Client: A threonine sits in the loop leading into the last helix of my target, a DUF4367 domain-containing protein from Alicyclobacillaceae. What suits that surface?

The target: MQMPKEWHEAEVPEGGKLLRKESYEYQTDKGDFDIEVFENMKGEFYAIAVPRDDERLVIYGSNVTTSRALALSVVMEKIERE

My starting nanobody: DVQLVESGGGLVQAGGSLGLSCAASGTIARLNVMGWYRQAPGKQREMVATSSSVGIIDYADSAKGRFTISRDNAKNTVYLQMNSLKPEDTAVYYCNYEEIDDAGDFAEYWGQGTQVTVSS

Folding the sequences together gives this model.
């Protein structure tokens, strides 16, 4: 069995979805946040940020974007404004 | 709306260097990403390097160590310095601008592209 060289080239069974996740800790003077960025096989991204001290009360999300940087920038901006 | 003006490109020998620039004008959202994508004949367009308005930078593996993206937020201009060029870097290079506008909507704009040709 041979693994694909690029994760976007993996065969996904009909009806399934494969997403790649990257995790970040974003530390600010207002608190710390856990951020996850999800990438689908079409190269689209979205991010979710959850406060470490207050995970269940506030969740920030990005739009679907075509770059990782914009998804991250959106959630970081939402954190800074609120 | 956003307009992109690309410059740079051209023909260069393997091992040489080129600089690209792209200036964005119009209504520029605070949250944006500018960067460079390239497409060689018969290949899919691929990301080369991106820089966000808040300082996040990404490079494709093929660009790391040879290409440097930089950004002037005051001019809404992104630059790509390409060093140690190889024939496989031959492609049309496109400036890309992505933003989340004041209404929270995603928008994307592309430049016309500039040819980079690296001869062996």
């Amino acid at each position: 069995m041979q693994m694909p060289k690029e994760w976007h080239e993996a065969e996904v069974p009909e009806g399934g979805k494969l997403l790649r996740k990257e995790s970040y800790e974003y530390q600010t003077d207002k608190g710390d946040f856990d951020i996850e960025v999800f990438e689908n096989m079409k190269g689209e991204f979205y991010a979710i940020a959850v406060p470490r001290d207050d995970e269940r009360l506030v969740i920030y999300g990005s739009n679907v974007t075509t770059s990782r940087a914009l998804a991250l920038s959106v959630v970081m901006e939402k954190i800074e404004r609120e | 709306d956003v307009q992109l003006v690309e410059s740079g490109g051209g023909l260069v020998q393997a091992g040489g260097s080129l600089g690209l620039s792209c200036a964005a004008s119009g209504t520029i959202a605070r949250l944006n990403v500018m960067g460079w994508y390239r497409q060689a004949p018969g290949k899919q367009r691929e990301m080369v390097a991106t820089s966000s308005s808040v300082g996040i930078i990404d490079y494709a593996d093929s660009a790391k160590g040879r290409f440097t993206i930089s950004r002037d937020n005051a001019k809404n201009t992104v630059y790509l310095q390409m060093n140690s060029l190889k024939p496989e870097d031959t492609a049309v290079y496109y400036c890309n601008y992505e933003e989340i506008d004041d209404a929270g909507d995603f928008a994307e704009y592309w430049g016309q592209g500039t040819q980079v040709t690296v001869s062996s």

Consultant: All structures here, and all verdicts on whether binding rises, falls or holds, are computed rather than measured. Numbering runs sequentially along each chain. Your nanobody is the first baseline and has no reliable predicted placement.

Client: What about L31P in CDR1, I56N in CDR2, and E98N and I100D in CDR3?

Consultant: This design underperforms in silico. Neither version docks convincingly, so contacts cannot say why.

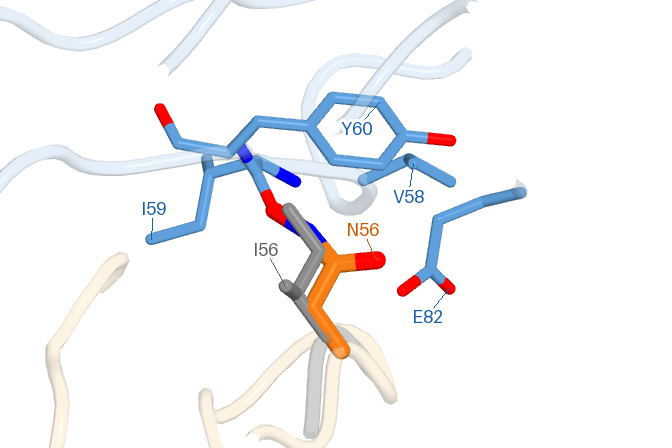
I56N near target Val58, Ile59 and Tyr60, old binder overlaid on the new pose, with old side chains gray, new ones orange and target residues blue. Each close-up shows one of several predicted models, with close polar atoms joined by dashes; the text counts only contacts that most of the models share.

Client: And V54T in CDR2 with E98F?

Consultant: The pair also underperforms in silico, with no dependable pose to interpret.

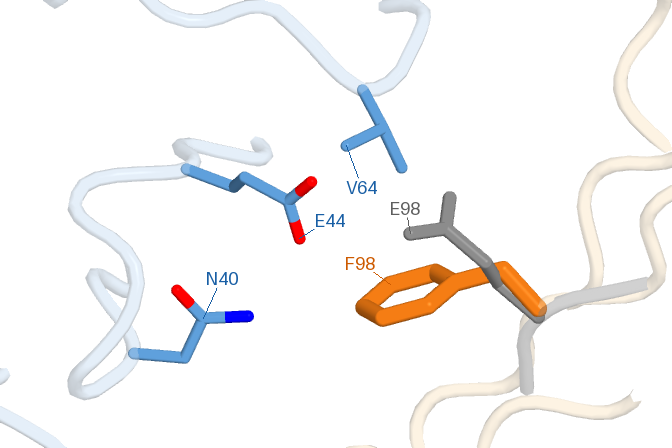
E98F near target Asn40, Glu44 and Val64, old binder overlaid on the new pose.

Client: Suppose we combine R30L, L31Y and N32I in CDR1 with D58E in CDR2?

Consultant: That underperforms the starting nanobody in silico. Its placement remains uncertain, leaving the cause unknown.

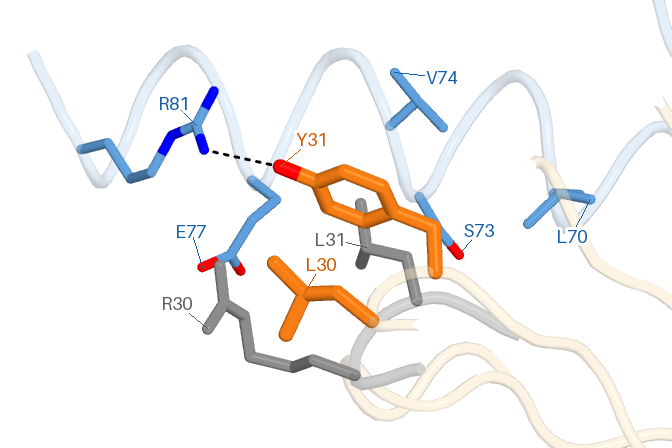
L31Y and R30L near target Leu70, Ser73 and Glu77.

Client: How about V33A in CDR1, D58E, and E99Q and F106Y in CDR3?

Consultant: This outperforms in silico by a wide margin and becomes the baseline. A credible pose appears: binder Ala33 rests against target Leu70, which Gln99 only grazes, and Glu58 forms a salt bridge with target Arg68. Binder Tyr106 lies against target Thr65 and hydrogen-bonds to Thr66, plausibly exploiting the hydroxyl that phenylalanine lacks. No mutation can take sole credit.

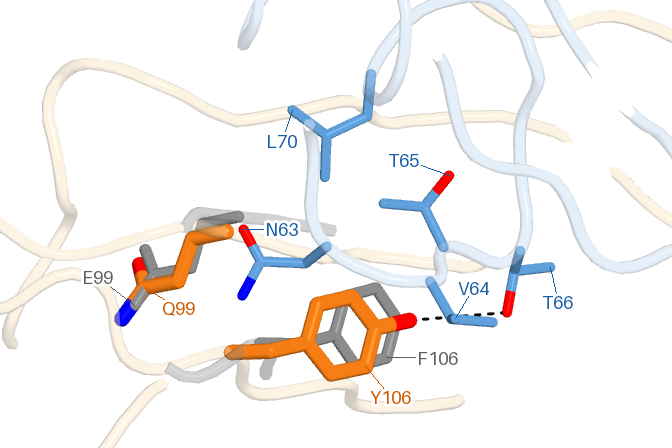
F106Y and E99Q near target Thr65, Thr66 and Leu70.

Client: What do N96A and Y106M do in CDR3?

Consultant: Together they underperform in silico. Ala96 gives up a marginal contact with target Thr66, and Met106 keeps Thr65 but drops the Thr66 hydrogen bond. Binder Glu98 gains contacts with both threonines, yet Leu31, Tyr37 and Thr50 lose packing, suggesting a wider loosening.

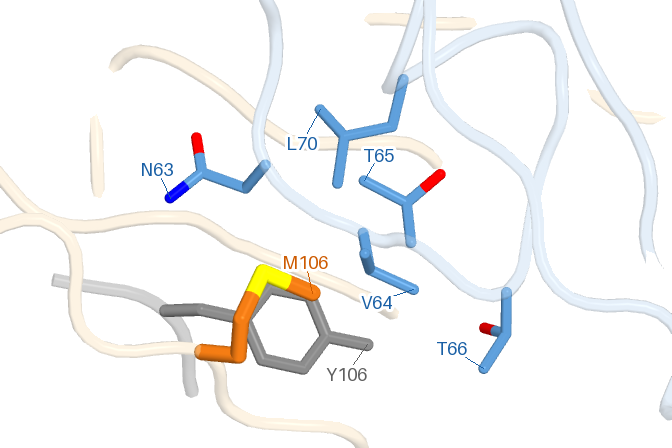
Y106M near target Thr65, Thr66 and Leu70.

Client: And A29S in CDR1 with E108A in CDR3?

Consultant: The design outperforms in silico, so both mutations join the baseline. Position 29 makes no lasting contact either way, and Ala108 surrenders glutamate's hydrogen bond to target Thr66. However, binder Glu98 now bonds to that threonine, framework Tyr37 bonds to its backbone, and Leu31 reaches target Leu70. Removing one acid may let neighboring groups settle better.

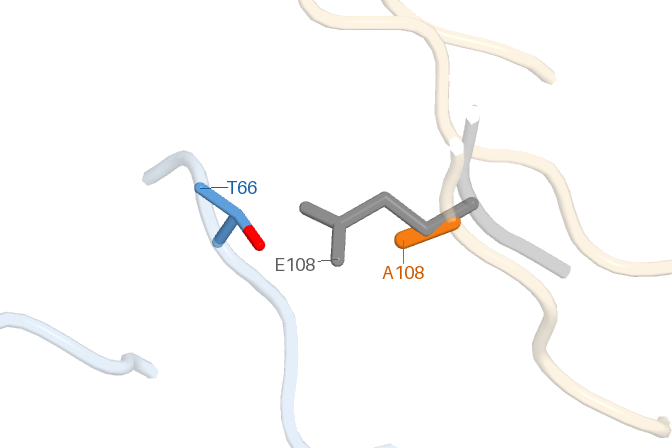
E108A beside target Thr66.

Client: What follows from L31Y, A33S, E58W and, in CDR3, G104T?

Consultant: They underperform badly in silico, and the pose becomes unreliable. Binder Leu31 and Ala33 offer compact nonpolar surfaces to target Leu70, which bulkier tyrosine and polar serine may match poorly. Tryptophan cannot replace the salt bridge to target Arg68, and threonine may constrain the backbone where Gly104 bonds to target Asn63.

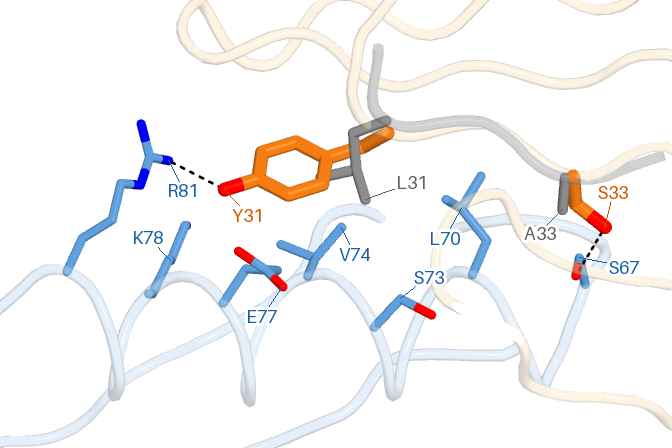
L31Y and A33S near target Leu70, Ser73 and Val74.

Client: Then L31P, V54Y and Q99Y, with S52N in CDR2?

Consultant: In silico, this underperforms heavily, with no trustworthy placement. In the baseline, binder Ser52 nestles against target Ala69 and hydrogen-bonds to Ser73, which Val54 also touches. Larger residues might crowd that spot, while proline could distort CDR1.

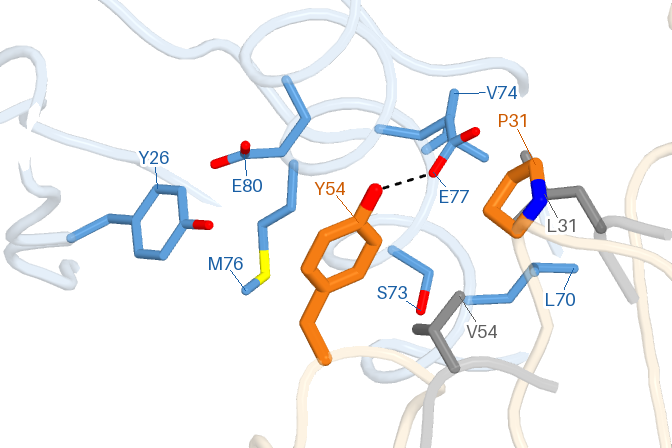
L31P and V54Y near target Ser73, Met76 and Glu77.

Client: What about S52Y, N96L, E98L and G104F?

Consultant: The set underperforms severely in silico and loses its clear docking. Binder Glu98 hydrogen-bonds to the side chains and backbones of target Thr66 and Ser67, which leucine's side chain cannot do. That is one plausible cost, alongside aromatic bulk at positions 52 and 104.

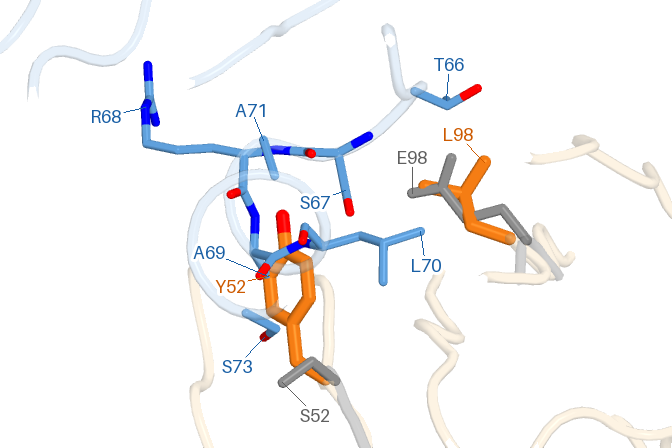
E98L and S52Y near target Thr66, Ser67 and Ala69, with the variant overlaid on the earlier pose.

Client: And G104S with Y106I?

Consultant: These underperform sharply in silico. Ser104 preserves the backbone bond to target Asn63, but Ile106 touches only Asn63, giving up tyrosine's packing on Thr65 and Leu70 and its bonds to Thr66. Binder Glu98 also loses a bond to target Ser67. I suspect the missing tyrosine, though it is not isolated.

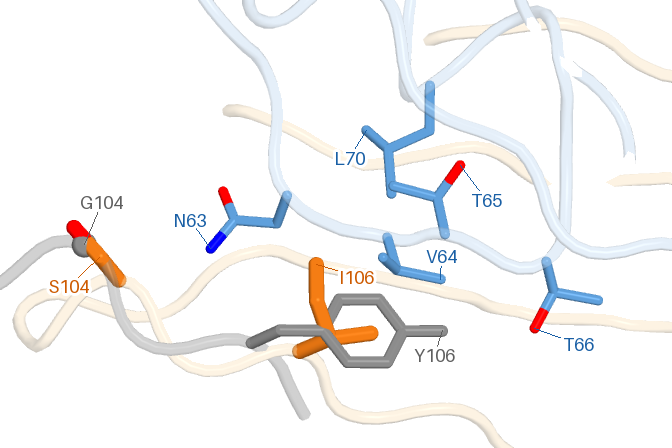
Y106I and G104S near target Asn63, Thr65 and Thr66.

Client: How do E58K and N96H fare?

Consultant: They underperform greatly in silico, leaving no convincing pose. Lysine would put a positive charge opposite target Arg68, probably turning attraction into repulsion. Histidine may also crowd the space near target Thr66.

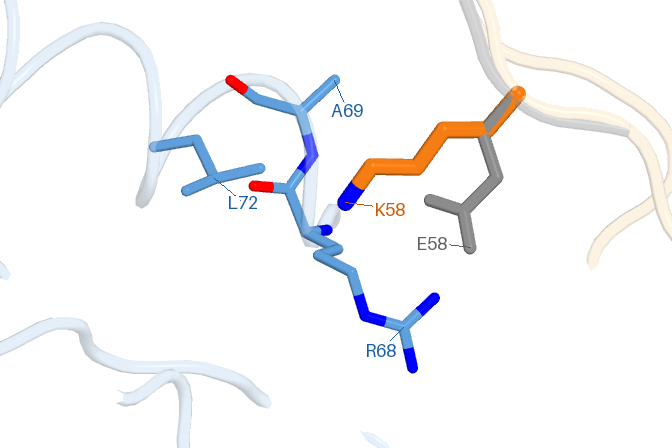
E58K near target Arg68, Ala69 and Leu72, with the variant overlaid on the earlier pose.

Client: Consider R30E, L31N, S52G and Y106G.

Consultant: This design underperforms by a long way in silico and cannot be placed reliably. Binder Arg30 pairs with target Glu77, which glutamate would likely repel, despite Arg81 nearby. Asparagine makes a nonpolar contact polar, and the glycines remove side chains that bond to target Ser73 and Thr66.

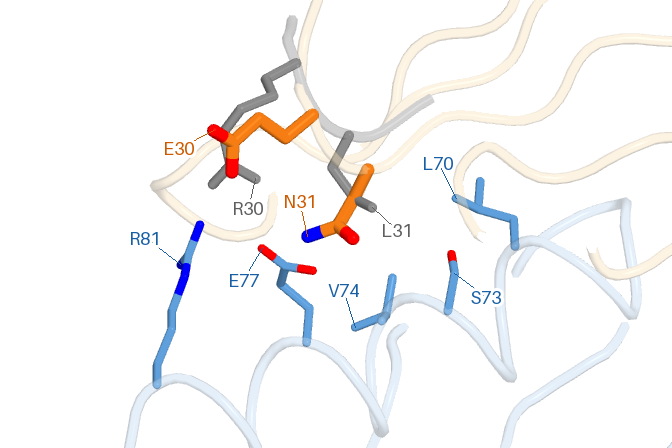
L31N and R30E near target Val74, Glu77 and Arg81.

Client: What of V54L with I100V?

Consultant: The pair outperforms in silico and is carried into the baseline. Leu54 touches target Ser73, as valine does. Val100 retains target Asn63 and Val74 but lets go of Leu70, as does binder Leu31. These contacts do not explain the gain.

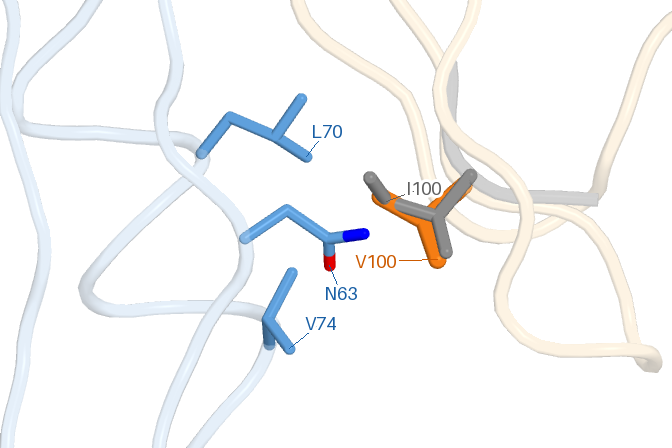
I100V near target Asn63, Leu70 and Val74.

Client: And L31V with V100L?

Consultant: That combination underperforms in silico. Val31 keeps leucine's contacts with target Ser73, Val74 and Glu77. Leu100 holds Val74 but loses Asn63, and binder Gly104 loses its bond there too. Branching close to the backbone, as in valine or isoleucine, may suit position 100 better.

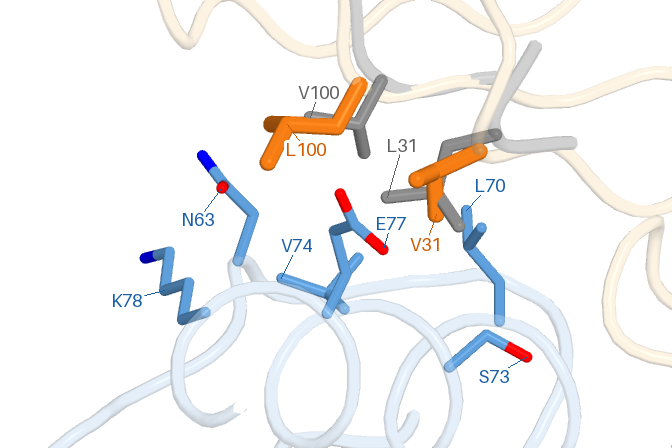
L31V and V100L near target Asn63, Ser73 and Val74.

Client: What about L31I, E58D, V100I and Y106F?

Consultant: Although each is conservative, together they underperform drastically in silico. Asp58 still pairs with target Arg68, and Ile100 keeps valine's contacts, but Ile31 retains only Glu77. Phe106 loses Asn63 and the Thr66 hydrogen bonds, while framework Tyr37 and Trp110 stop packing against Thr66. The tyrosine hydroxyl may help organize this region.

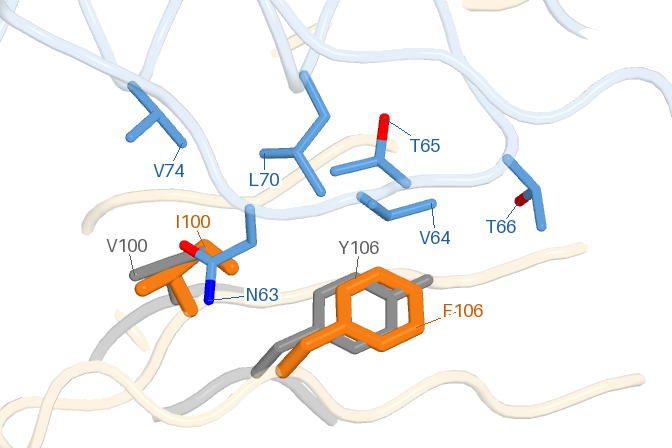
Y106F and V100I near target Asn63, Thr66 and Leu70.

Client: And R30K with L31V?

Consultant: It roughly matches the baseline in silico, so neither mutation is kept. Lys30 preserves the salt bridge to target Glu77 without arginine's closeness to Arg81, and Val31 preserves the packing. This hints that V100L causes the earlier drop with L31V.

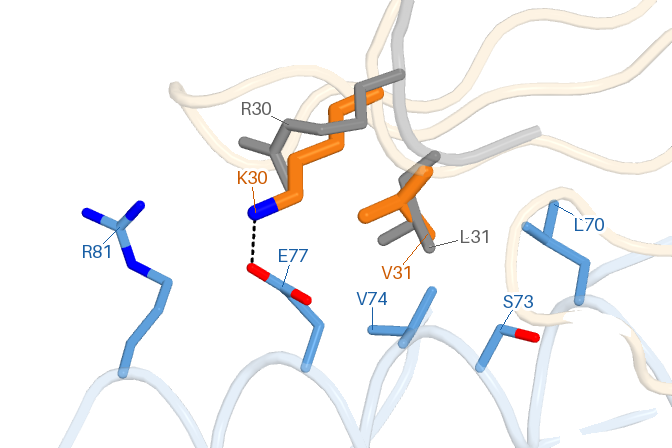
L31V and R30K near target Ser73, Glu77 and Arg81.

Client: Which design is best overall?

Consultant: The one carrying A29S, V33A, V54L, D58E, E99Q, I100V, F106Y and E108A. It far outperforms the start in silico, with moderate confidence in its predicted interface.

Its sequence: DVQLVESGGGLVQAGGSLGLSCAASGTISRLNAMGWYRQAPGKQREMVATSSSLGIIEYADSAKGRFTISRDNAKNTVYLQMNSLKPEDTAVYYCNYEQVDDAGDYAAYWGQGTQVTVSS

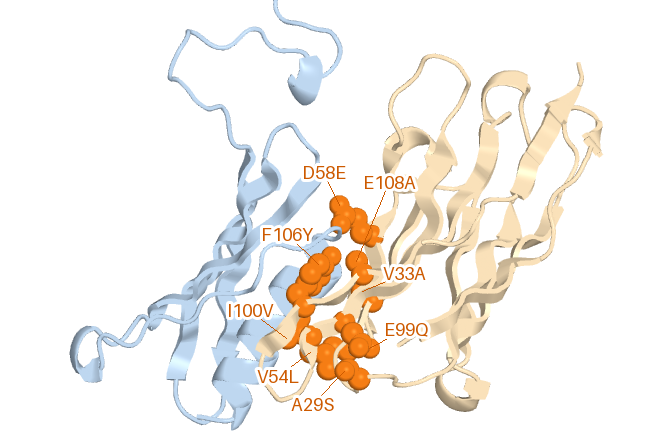
The final complex, target pale blue and binder pale orange, with side chains that differ from the start as orange spheres.

Client: So what does this target want?

Consultant: The predictions favor hydrogen-bonding partners around target Thr66: binder Glu98, Tyr106 and framework Tyr37, with Trp110 packed alongside. Along the helix, they favor an acid at binder position 58 for target Arg68, and arginine or lysine at 30 for Glu77. Between those charges, modest side chains fit: leucine or valine at 31, Ala33, Ser52, Leu54 and Ile56. Binder Val100 and the backbone of Gly104 meet target Asn63.

They disfavor reversing either charge, adding aromatic bulk at 31, 52 or 54, and replacing Glu98 or Tyr106 with side chains that lack their polar groups. Since mutations always come in combinations, each individual preference remains an inference.